Student: This site on the antirestriction protein from Asticcacaulis mixes greasy helical side chains with hydroxyls and charges. How does a nanobody cover the first without leaving the others short of polar partners?

Target: MSQALVAAVSPITLIPDEERGSFIPKLLPGVPLIMAENYIFDILSNLCRDYRGGLWNYYRTHNGALYSAPTGYGQMRLMCDGNFFDDEMSEDAAGIVATLFTLSHLSFRYPSDAIATNYEKLREFSYRHPESVLISRAID

Starting nanobody: QVQLQESGGGLVQAGGSLRLSCVASGRTISKYDNVWFRQAPGKERKFVAAIFLRVAIYAESVKGRFTISRDNAKNTVHLQMNSLKPEDTAVYYCHSRKSLRGPSYWGKGTQVTVSS

Folding the sequences together gives this model.
């Protein structure tokens, strides 16, 4: 029995398994696939010393941004070397941080309107995230 | 605001090496993307290398020959250029950007000339 009389708009949608193969090309158009995948993993590995790989979920936000996040970690301690950020956040928030850094940094080598638009939408989404203060502090 | 000053350019024979430095002042650059671009005479400015955290990306034409690094204690970005070729001749610009749509800053450039 449905109990969603006035369903709240879901803030994120998990990308189903059958659509995973097209996610990275949409997130990072123009970026060679292997480069894109490696960069996201490298960024998170640099931010989180306890990160040891594993599966990632892919998400679309209600305002149309794409991001990926690791699974199976729960809380992750992120340490950003030169900006003195050192704090814990959920794996979902960590994924948003890693995706924002990836979009921003790869835009120098692979500029596109799609990357810029996704960055802007994900930033806007992050202001409403339960951990918005932590995300903002991590990306400054 | 950030001010950027490049150094380390000069004239070098093909096959040689140079190390460029970009010293930032005003604000720490650790939170910024730090990037080198270059511009050959009559050409558009082109991406060379970028570093954020300890993750670097390179233009295909310089992979394996150039290494970008950052010294946060000295607020400095370096570009080690090995196996230089005449086609590397350009003015090299240091660039720092806080975020994709955020404030960005450019140095005045340093000339690198590689003779054959």
């Amino acid at each position: 029995m449905s109990q969603a009389l006035v369903a709240a708009v879901s803030p994120i949608t998990l990308i189903p398994d059958e659509e995973r193969g097209s996610f990275i090309p949409k997130l990072l158009p123009g970026v060679p696939l292997i480069m894109a995948e490696n960069y996201i993993f490298d960024i998170l590995s640099n931010l989180c010393r306890d990160y040891r790989g594993g599966l990632w979920n892919y998400y679309r936000t209600h305002n149309g941004a794409l991001y990926s996040a690791p699974t199976g970690y729960g809380q992750m301690r992120l340490m950003c070397d030169g900006n003195f950020f050192d704090d814990e956040m959920s794996e979902d928030a960590a994924g948003i941080v890693a995706t924002l850094f990836t979009l921003s940094h790869l835009s120098f080598r692979y500029p596109s309107d799609a990357i810029a638009t996704n960055y802007e939408k994900l930033r806007e989404f992050s202001y409403r995230h339960p951990e918005s203060v932590l995300i903002s502090r991590a990306i400054d | 605001q950030v001010q950027l000053q490049e150094s380390g350019g000069g004239l070098v024979q093909a096959g040689g090496s140079l190390r460029l430095s970009c010293v930032a002042s005003g604000r720490t650059i650790s939170k910024y993307d730090n990037v080198w671009f270059r511009q050959a005479p009559g050409k558009e400015r082109k991406f060379v290398a970028a570093i954020f955290l300890r993750v670097a990306i390179y233009a295909e034409s310089v992979k394996g020959r150039f290494t970008i690094s950052r010294d946060n204690a000295k607020n400095t970005v370096h570009l080690q250029m090995n196996s230089l070729k005449p086609e590397d001749t350009a003015v090299y610009y240091c660039h720092s950007r806080k975020s994709l749509r955020g404030p960005s800053y450019w140095g005045k450039g340093t000339q690198v000339t590689v003779s054959s």

Tutor: We can judge that mutant by mutant, though every structure and binding effect here is calculated, not measured. Numbering runs sequentially along each chain, and all mutations are in the nanobody.

Student: What does F52Y+R54S+A59K do in CDR2?

Tutor: The predicted effect is negative. Tyr52 keeps the target's Phe101 and His105 but loses Ile43, so its hydroxyl may suit this greasy patch poorly. Ser54 hydrogen-bonds to target Asn46, and Lys59 only grazes Arg109. No single mutation can be blamed.

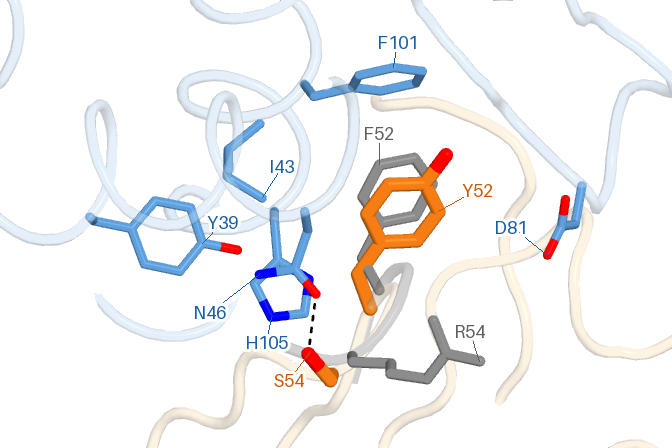
F52Y and R54S near target Ile43, Asn46, Phe101 and His105, with old side chains gray, new ones orange and target residues blue. These views use one predicted model apiece and draw its polar contacts as dashes; the discussion ignores those that don't recur across predictions.

Student: And F52I+Y58R+K98R?

Tutor: Predicted affinity is far lower. The parent's Phe52 rests on target Ile43, Phe101 and His105, and Lys98 on Asp140, but the mutant cannot be placed reliably, so there are no new contacts to explain it.

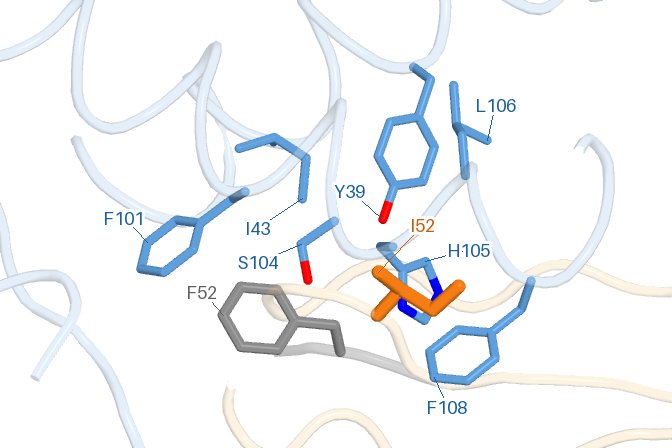
F52I overlaid on the parent's pose, near target Ile43, Phe101 and His105.

Student: What about I57L alone?

Tutor: It is predicted to be neutral, so Ile57 stays. Leucine gives up the target's Met35 but still covers Tyr39, His105 and Leu106, which apparently suffices.

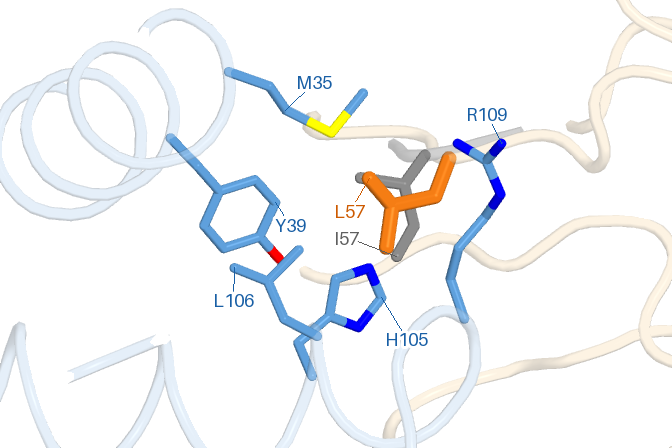
I57L beside target Met35, Tyr39, His105 and Leu106.

Student: How does V55L+R97L fare?

Tutor: The predicted effect is strongly negative. Leu55 keeps valine's partners. In CDR3, Leu97 still touches target Phe108 but cannot make arginine's hydrogen bonds to Ser107 and the Ser104 backbone. The nanobody's Phe37 and His95 also leave Phe108, so the loss may center there.

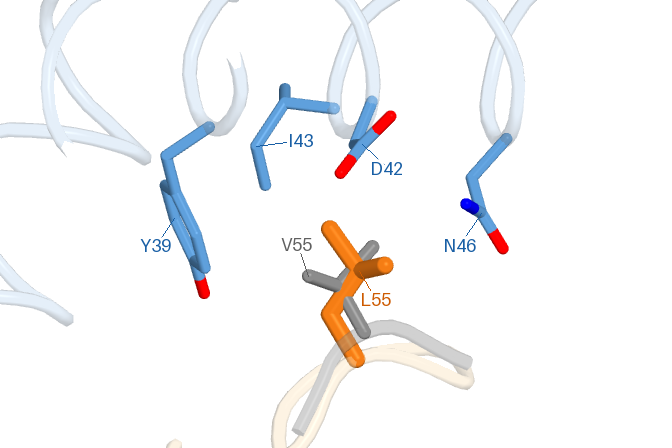
V55L against target Tyr39, Asp42, Ile43 and Asn46.

Student: And D33S, in CDR1?

Tutor: This one is predicted to be beneficial and becomes the parent. Serine drops aspartate's hydrogen bond to target Ser104 but keeps the one to His105 and the contact with Phe108. A small, uncharged group is probably cheaper to bury beside that ring than a carboxylate.

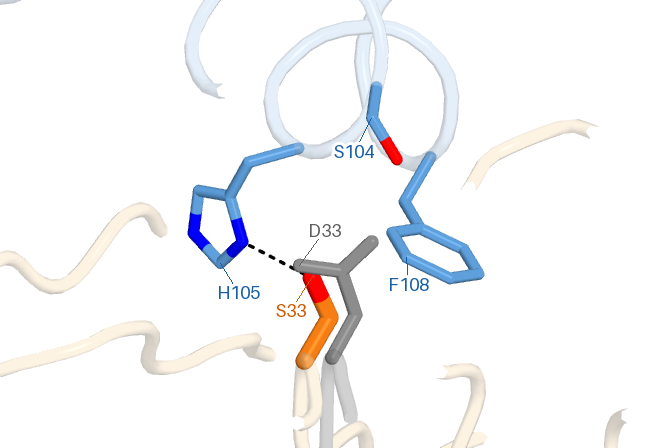
D33S beside target Ser104, His105 and Phe108.

Student: What comes of A59W+R97Q+L100W?

Tutor: Predicted affinity is about the same, and the parent stays. Gln97 lacks arginine's hydrogen bonds, and Trp100 lacks leucine's backbone bond to target Ser104, while Trp59 now leans on Arg109. Gains may offset losses, but Arg97 is evidently replaceable in this combination.

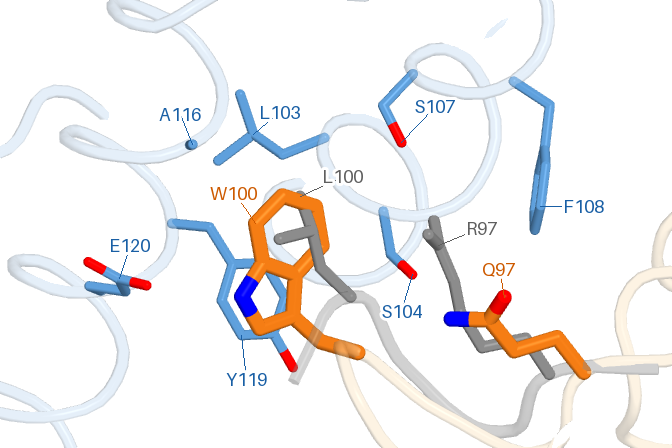
L100W and R97Q near target Ser104, Phe108, Ala116 and Tyr119.

Student: What does F52L do by itself?

Tutor: It is predicted to be neutral and is not kept. Leucine holds the target's Phe101 and His105 but loses Ile43, while the nanobody's Val55 gains a backbone hydrogen bond to His105. A ring seems optional here.

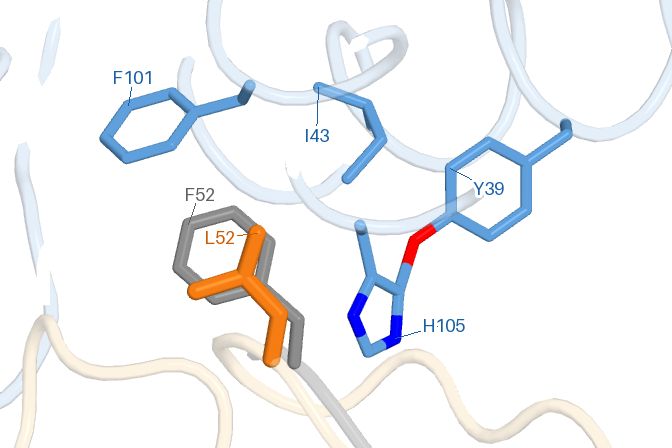
F52L near target Ile43, Phe101 and His105.

Student: And S33V+F52K+I57F?

Tutor: Strongly deleterious is the prediction, with no dependable bound structure. All three original residues touch target His105. Removing a hydroxyl, burying a charge and adding bulk could each hurt, but that is conjecture.

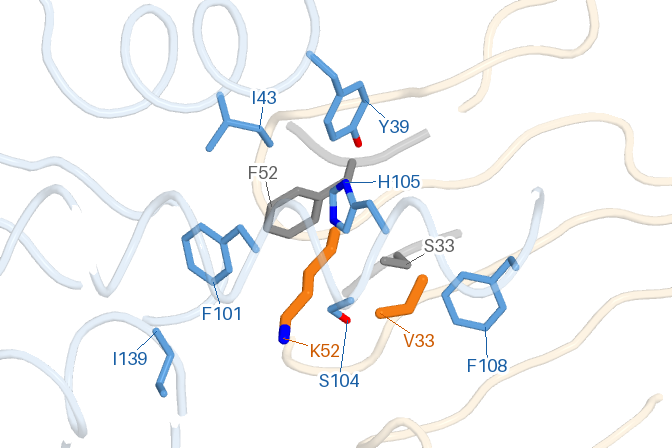
F52K and S33V near target Ile43, Phe101, His105 and Phe108.

Student: What about F52L+S99N?

Tutor: Predicted affinity is higher, and both mutations carry forward. Leu52 now retains target Ile43, and Asn99 settles against Tyr119, which serine only brushed. The nanobody's Lys31 also gains a hydrogen bond to the Ala138 backbone. Since F52L alone is neutral, the benefit likely comes from Asn99 or the pairing.

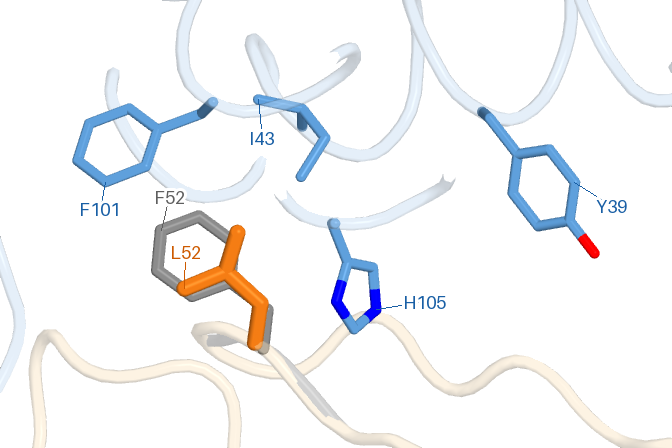
F52L among target Tyr39, Ile43, Phe101 and His105.

Student: How about A59D+L100Y?

Tutor: The predicted effect is negligible, leaving the parent in place. Tyr100 keeps leucine's contacts and adds target Ala116, but Asn99 loses Tyr119. Asp59 hardly reaches target Arg109, so the opposite charges form no salt bridge.

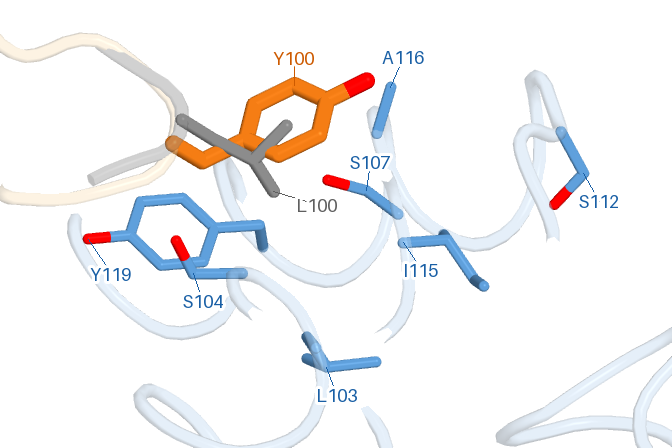
L100Y near target Ser104, Ser107, Ala116 and Tyr119.

Student: And S33L+R54S+R97W?

Tutor: This mutant is predicted to be highly deleterious. Leu33 and Trp97 touch target Phe108, but their predecessors' hydrogen bonds to His105, Ser104 and Ser107 are gone. Ser54 also forfeits a salt bridge to Asp81. Extra hydrophobic bulk seems a poor trade for these polar partners.

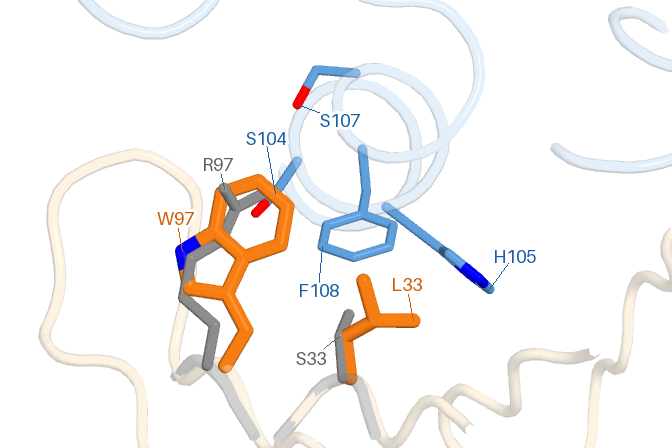
R97W and S33L beside target Ser104, His105, Ser107 and Phe108.

Student: What happens with S33K+L100A+R101G?

Tutor: Predicted affinity falls sharply, and no trustworthy pose emerges. The mutations remove the hydroxyl that bonds to target His105, most of the side chain lying on Tyr119, and the arginine pairing with Glu120 and Tyr127. Their shares cannot be separated.

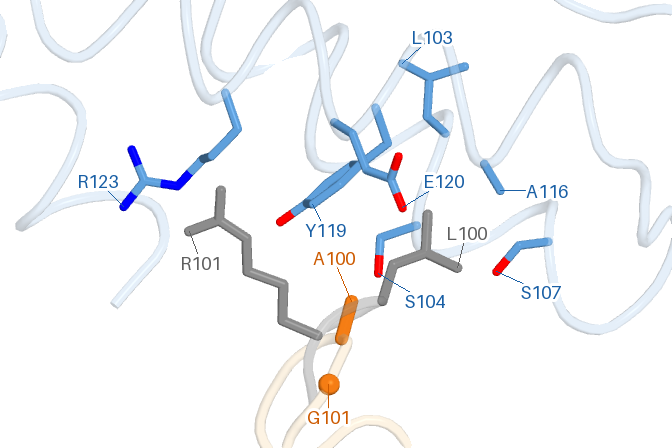
L100A and R101G near target Ser104, Tyr119, Glu120 and Arg123.

Student: And T28V+I29L+L100F?

Tutor: The predicted effect is positive, making this the parent. Phe100 loses the backbone bond to target Ser104 but adds Ile115 and Ala116 to its contacts, plausibly filling that hydrophobic patch better. In CDR1, Val28 lets go of target Phe84, while Leu29 reaches Gly82 and Asn83. Framework Glu60 gains a salt bridge to Arg109. Either loop could supply the gain.

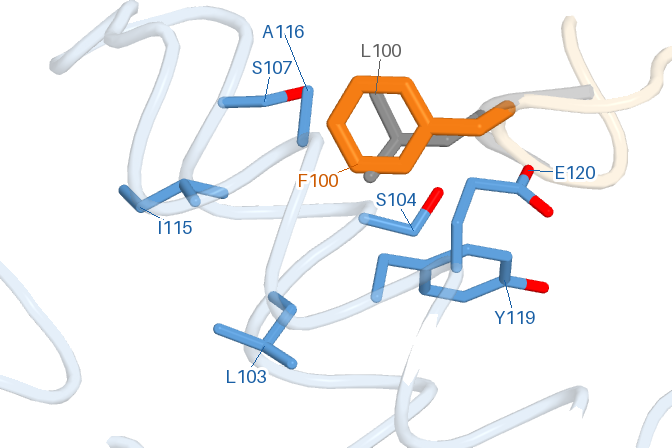
L100F against target Ser104, Ser107, Ile115, Ala116 and Tyr119.

Student: What about R27N+S33I+R101K?

Tutor: Predicted affinity is much lower. Asn27 mostly withdraws from target Phe84, and Ile33 cannot hydrogen-bond to His105. Lys101 touches Glu120 but loses arginine's salt bridge there and its bond to Tyr127, suggesting that charge alone does not reproduce those interactions.

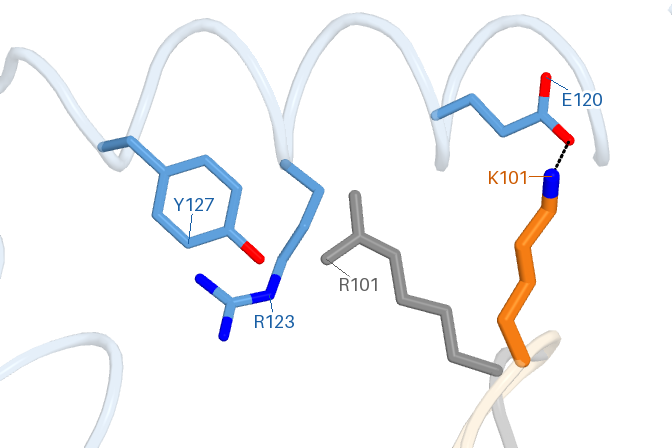
R101K near target Glu120, Arg123 and Tyr127.

Student: And S33P+L52F+F100L?

Tutor: The predicted effect is heavily negative. Phe52 keeps leucine's partners, while Leu100 loses target Ile115 and regains the Ser104 bond. Both residues served in earlier parents, so suspicion falls on Pro33, which loses the His105 hydrogen bond and may distort the backbone.

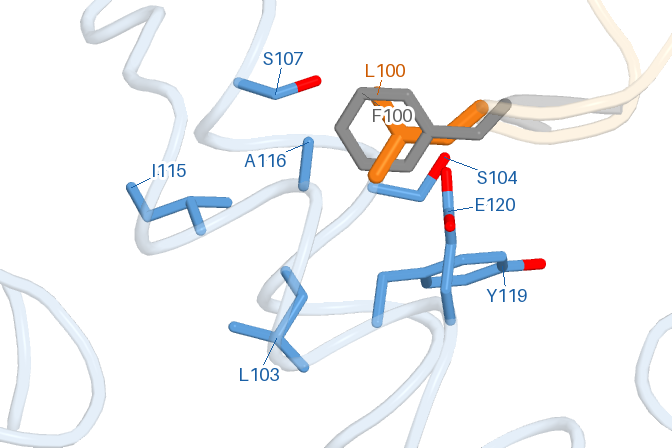
F100L near target Ser104, Ile115, Ala116 and Tyr119.

Student: What does R97L+N99F do?

Tutor: It is predicted to be strongly deleterious. Phe99 adds target Phe101, Ser104 and Ile139, yet Leu97 again loses arginine's hydrogen bonds, and the nanobody's Phe37 and His95 again leave Phe108. That repetition points toward R97L, though it never appears alone.

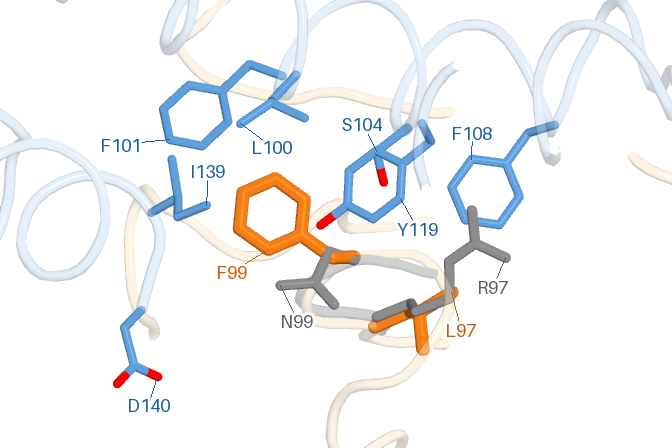
N99F and R97L near target Phe101, Ser104, Phe108, Tyr119 and Ile139.

Student: Which design comes out best, and what does this target want?

Tutor: The best carries T28V+I29L+D33S+F52L+S99N+L100F, with a confidently modelled interface and far higher predicted affinity than the start.

Final nanobody: QVQLQESGGGLVQAGGSLRLSCVASGRVLSKYSNVWFRQAPGKERKFVAAILLRVAIYAESVKGRFTISRDNAKNTVHLQMNSLKPEDTAVYYCHSRKNFRGPSYWGKGTQVTVSS

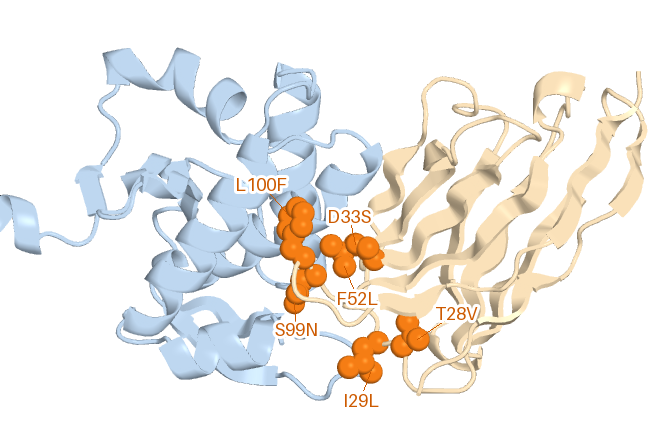
The final complex, with the target pale blue, the nanobody pale orange and the changed side chains as orange spheres.

Tutor: The predictions favor a nonpolar cradle for target Phe108, including the nanobody's Val35, Phe37 and Phe47, with polar partners alongside. Small, neutral Ser33 bonding to His105 has the clearest support. Arg97 supplies bonds to Ser104 and Ser107, although glutamine is tolerated in one combination.

In CDR2 they favor leucine or phenylalanine at 52, over target Ile43 and Phe101, and isoleucine or leucine at 57, over Tyr39 and Leu106. With evidence only from combinations, they also favor Leu29 by the target's Gly82 and Asn83, Asn99 on Tyr119, Phe100 reaching Ile115, and Arg101 paired with Glu120.

They argue against nonpolar residues or lysine at 33, leucine or tryptophan at 97, and replacing Arg101, though each of those changes comes bundled with others.